Student: How does a minibinder grip a site that mixes aromatic and aliphatic side chains with acidic groups and exposed backbone? The target is a lipocalin-like domain-containing protein from Marinoscillum.

Target sequence: MKNHLPLFALIALLLVVSCKDKEEPAPPHEVGVWALDSYLFINFPSEFEGYEGLAYDIDELSFGNGVVYDDYTLVLEKDGTYSLEIGVTGPDINDAGTWEIDDDELKLESTEDNDDQDWTIEKNEEDDLWLSFETQSAFIPDIYFDTVTQKYIDYLNTLTDQQLDSVSNAISRVVSFDLVYVFERD

Starting binder: MEILADIFLFLKKDGSYEVVVNTEDPDLKKFVEDELERMGPSPVNILKVYKKLKKKYGERLRYSNPLGADPRTRESYTKITIKKADPNE

Tutor: It has to cover greasy surfaces without stranding polar groups. All structures and binding effects here come from a prediction model, not from laboratory tests. Each mutant is compared with the parent sequence, the best design so far.

Student: What does L67I+D70K do?

Tutor: It ranks far lower, with no reliable pose. Binder L67 sits on a strand against target F41, F44, F139 and F177, while binder D70 only grazes the target. Isoleucine's branching may fit that aromatic cluster poorly, but the charge reversal could also matter.

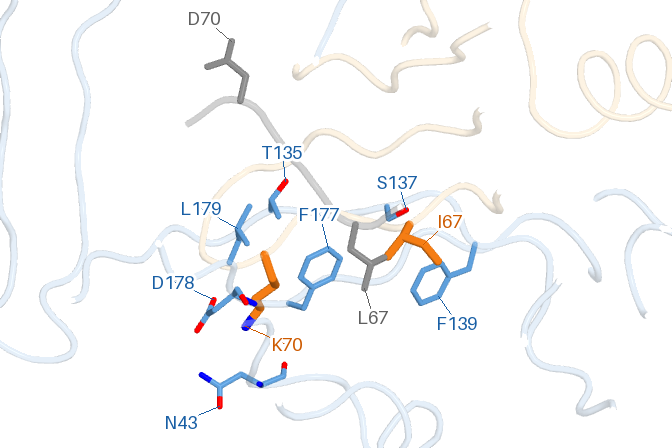
L67I+D70K overlaid on the parent pose near target F139 and F177, with old side chains gray, new ones orange and target residues blue. Here and below, any dashes link polar atoms that lie close in one sampled model; the text follows the consensus of the predictions, so the two can differ.

Student: And G68L+P71G?

Tutor: This mutant is predicted to bind worse, and its placement is uncertain. Leucine may crowd the space by target F41 and L179, while glycine removes the loop proline that rested on target W119, F133 and Y181.

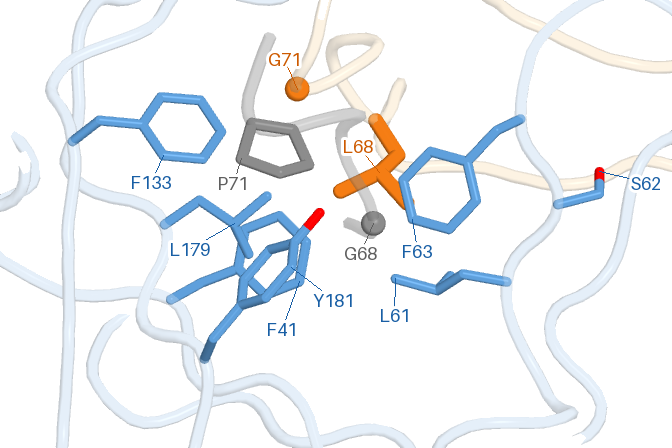
G68L+P71G near target F41, F133, L179 and Y181.

Student: What about L11R+R74K?

Tutor: It ranks lower, without a dependable pose. Binder L11 lay against target Q136 through A138 and V174, perhaps an awkward place for a charge. Binder R74 packed on target F133 and hydrogen-bonded to the D118 backbone, which lysine may imitate poorly.

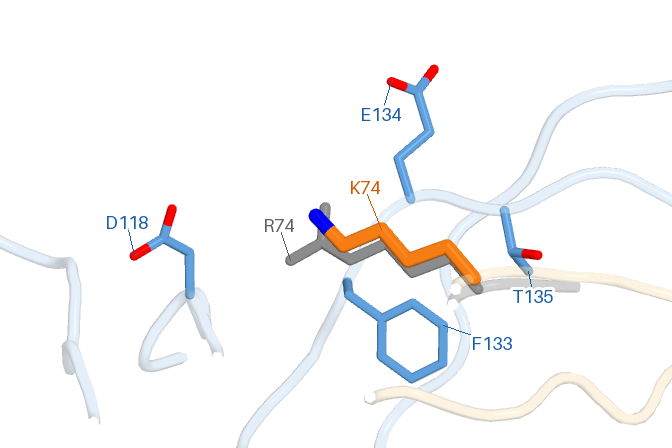
R74K near target D118, F133 and T135.

Student: How does N65Q+P71L fare?

Tutor: It is predicted to bind far better and becomes the parent sequence. Both edits lie in loops, and the pose shifts. The longer glutamine keeps contact with target F139 and reaches I140, hydrogen-bonding to its backbone. Leucine leaves target W119 and F133 to nestle among Y39, Y69, Y72 and Y181. Its backbone, which unlike proline's has an NH, hydrogen-bonds to target Y69 and Y181. Either edit could drive the gain.

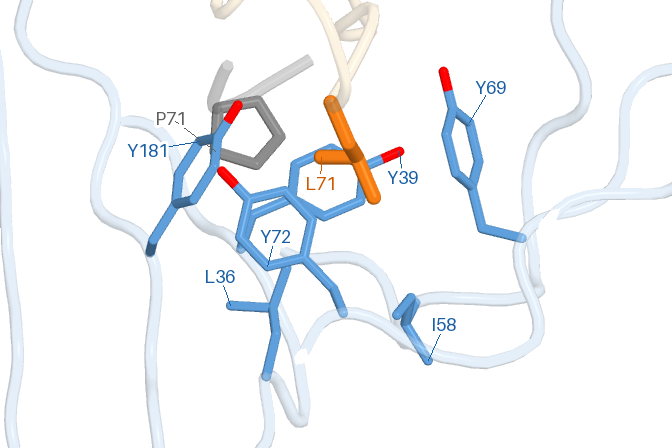
P71L among target Y39, Y69, Y72 and Y181, with the old binder overlaid on the new pose.

Student: What happens with F8S+K51I?

Tutor: This one ranks higher and is carried forward as the parent sequence. The pose moves again. On the first strand, serine trades packing on target F63 for a hydrogen bond to the G64 backbone, while binder D6 and N22 pick up F63. On the second helix, isoleucine gives up a salt bridge to target D161 and packs on V148 and Q150. The new fit apparently outweighs the lost charge pairing.

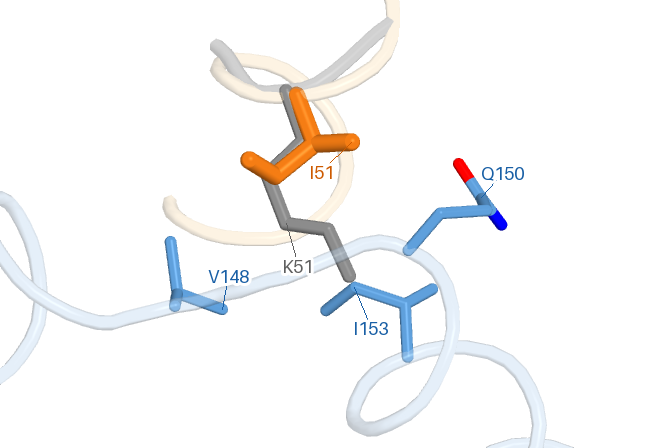
K51I near target V148, Q150 and I153, with the old binder overlaid on the new pose.

Student: And K48W+Y63M?

Tutor: Predicted binding is worse. Tryptophan still touches target I153 but loses lysine's hydrogen bond to N157. Methionine keeps contact with target D142 and F145 but loses tyrosine's hydrogen bonds to D142 and D146. Which loss matters is unresolved.

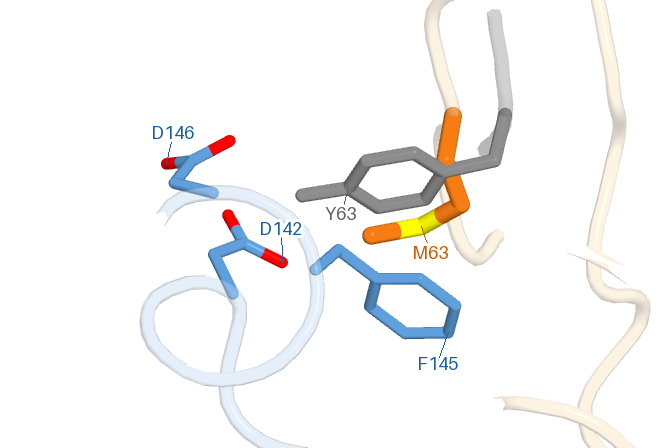
Y63M beside target D142, F145 and D146.

Student: What does L9I+N22L give?

Tutor: A lower rank. Binder position 9 hardly meets the target either way. Binder N22, on a strand, hydrogen-bonded to the backbone of target F63 and G64, whereas leucine merely leans on target N65. Losing that amide is the likelier cause.

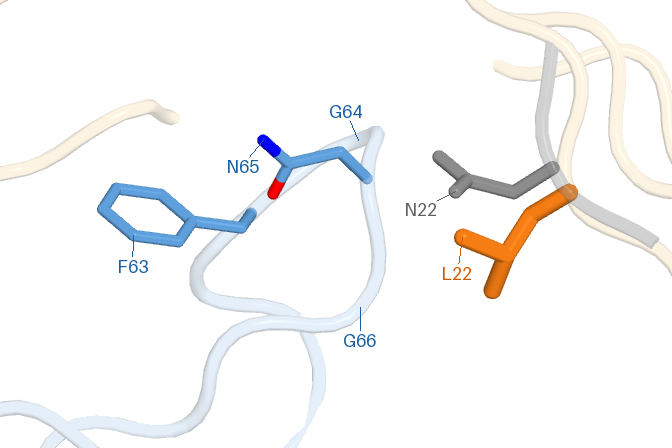
N22L beside the target loop from F63 to G66.

Student: How about Q65M+D70E?

Tutor: It ranks about level, so the parent sequence stays. Methionine loses the hydrogen bond to target I140 but adds packing on F145. Glutamate keeps the bond to target Y69 and adds one to target N65. These changes may offset each other.

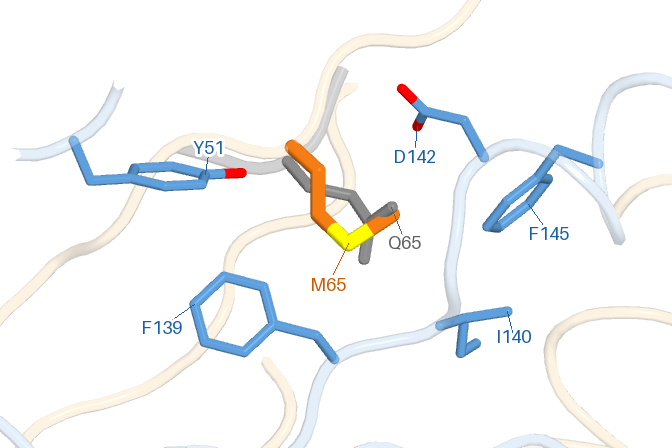
Q65M near target Y51, F139, I140 and F145.

Student: And Y63E+D70N?

Tutor: Predicted binding is essentially unchanged, and neither edit is kept. Asparagine preserves the hydrogen bond to target Y69. Glutamate still packs on target F145 but brings negative charge near D142 and D146. The contacts don't explain this tolerance, though it suggests the tyrosine's hydrogen bonds are dispensable.

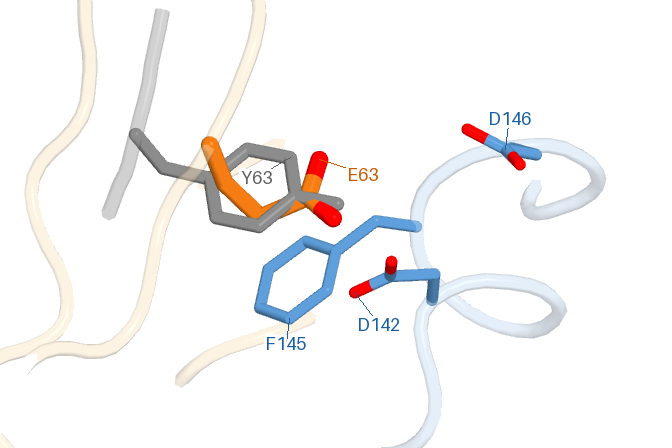
Y63E beside target D142, F145 and D146.

Student: What comes of S8H+D70I?

Tutor: The mutant ranks far lower and has no trustworthy pose. Histidine may be too bulky for serine's place against target G64, and isoleucine's side chain cannot hydrogen-bond to target Y69, as aspartate, glutamate and asparagine all do.

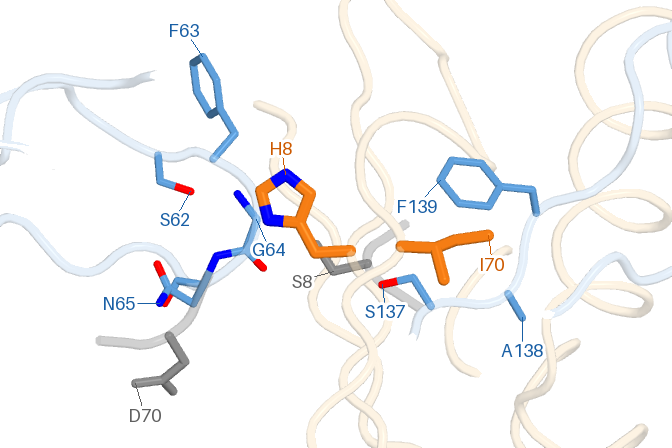
S8H+D70I overlaid on the parent pose near target F63, G64 and F139.

Student: And I46L+I80A?

Tutor: It is predicted to bind much worse. Binder I46, in the second helix, packed on target I140, and binder I80 brushed I140 and F145. Neither replacement keeps a consistent contact. Losses elsewhere, including binder L47 on target Y144, suggest these residues help position the helix.

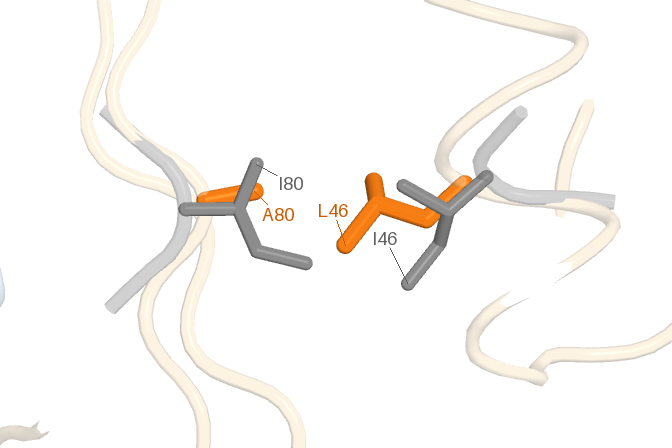
I46L+I80A, with the old binder overlaid on the new pose and no target residue close enough to draw.

Student: What about P66A+T78I?

Tutor: That ranks lower. Isoleucine still packs on target F139 but lacks threonine's hydroxyl, and the hydrogen bond to the A138 backbone goes. Alanine loses proline's light touch on target Y51 and Y56 and may loosen the loop, since binder Q65 loses its backbone bond to Y51.

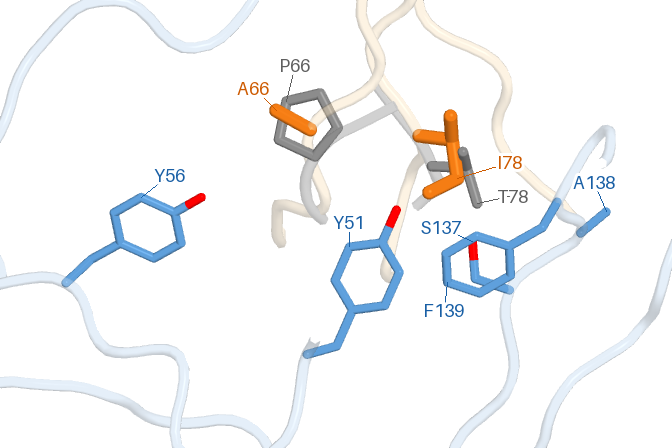
P66A+T78I near target Y51, Y56, A138 and F139.

Student: How does L47R+Y63F do?

Tutor: Far worse binding is predicted. Binder L47 sat against target Y144, F145 and I171; arginine loses F145, though it hydrogen-bonds to Y152. Phenylalanine loses the bonds to target D142 and D146, but glutamate was tolerated without them, so I suspect the charge entering a greasy patch.

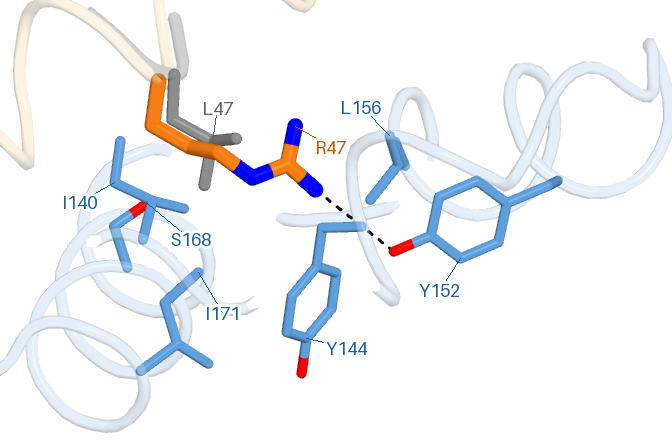
L47R near target Y144, Y152 and I171, with the old binder overlaid on the new pose.

Student: And R74F+S76Q?

Tutor: It ranks much lower, with no credible pose. Both edits lie on one strand. Phenylalanine cannot make arginine's hydrogen bond to the target D118 backbone, and glutamine may be too long for the spot where serine bonds to target T135, Q136 and S137.

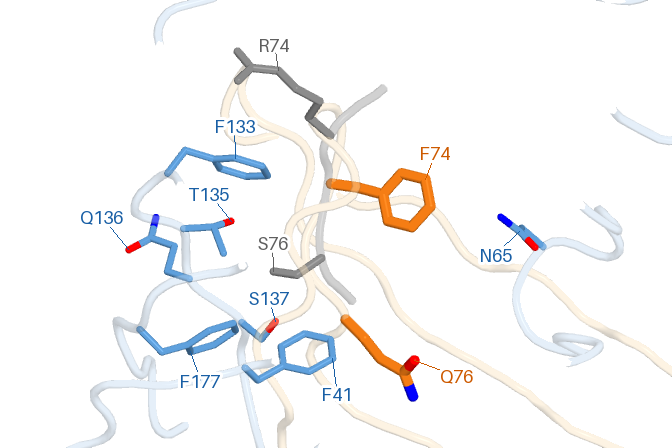
R74F+S76Q overlaid on the parent pose near target F133, T135, Q136 and S137.

Student: What does A69P+S76P do?

Tutor: It is predicted to bind far worse, and the pose is uncertain. Binder A69 fitted against target Y39 and L179. Prolines remove backbone NH groups and may distort both strands, and serine's hydroxyl is lost too.

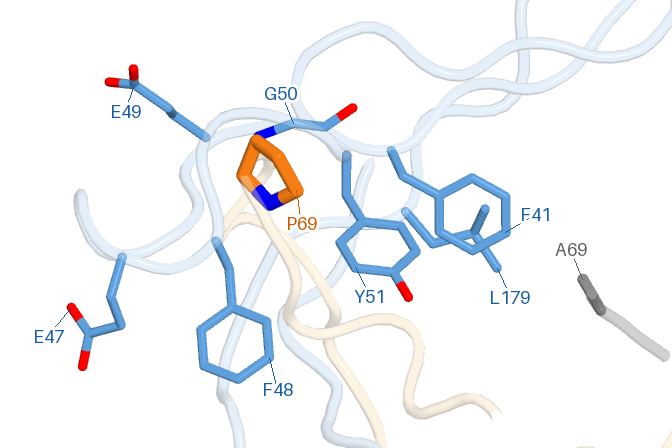
A69P overlaid on the parent pose near target F41, Y51 and L179.

Student: And P43D+R72F?

Tutor: This mutant ranks far lower. Aspartate hydrogen-bonds to target S172 but puts a charge against I140 and I171, which may be costly. In the loop, phenylalanine keeps contact with target I86 and I93 but loses arginine's packing on Y69. Their shares cannot be separated.

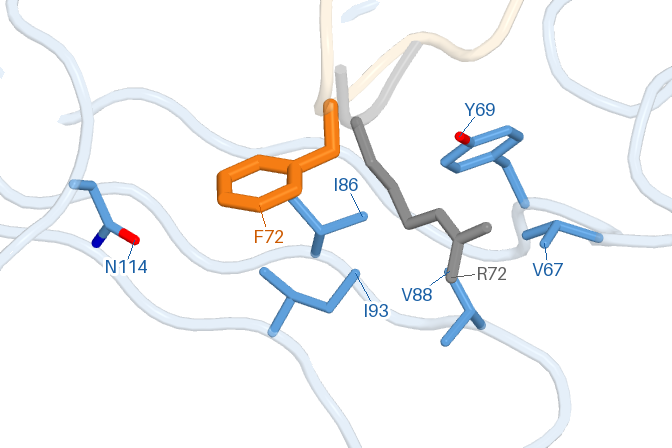
R72F near target Y69, I86 and I93.

Student: Which design is best overall, and what does this target want?

Tutor: The best carries F8S+N65Q+K51I+P71L and ranks far higher than the start, with a confidently predicted interface.

Final binder: MEILADISLFLKKDGSYEVVVNTEDPDLKKFVEDELERMGPSPVNILKVYIKLKKKYGERLRYSQPLGADLRTRESYTKITIKKADPNE

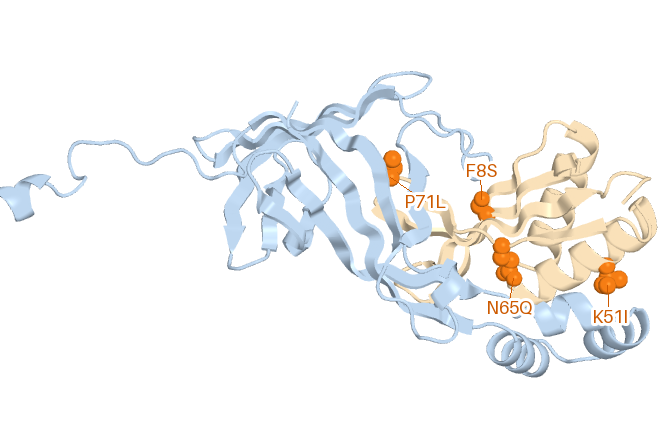
The final complex, with the target pale blue, the binder pale orange and changed side chains as orange spheres.

Tutor: Edits came in pairs, so single-position preferences are inferences. The predictions favor leucines at binder 67 and 71 for the aromatic clusters around target F41 and Y181, with a small residue at binder 69. They favor nonpolar residues at binder 43, 46, 47 and 51 against target I140, Y144, F145 and V148.

They also favor polar partners for exposed target backbone: binder S8 and N22 at target F63 and G64, and binder R74, S76 and T78 at target D118, Q136 and A138. Binder 65 accepts glutamine or methionine, and binder 70 an acid or amide that reaches target Y69. The predictions argue against charges in the greasy patches, prolines in the contacting strands, and bulky replacements for the small polar residues.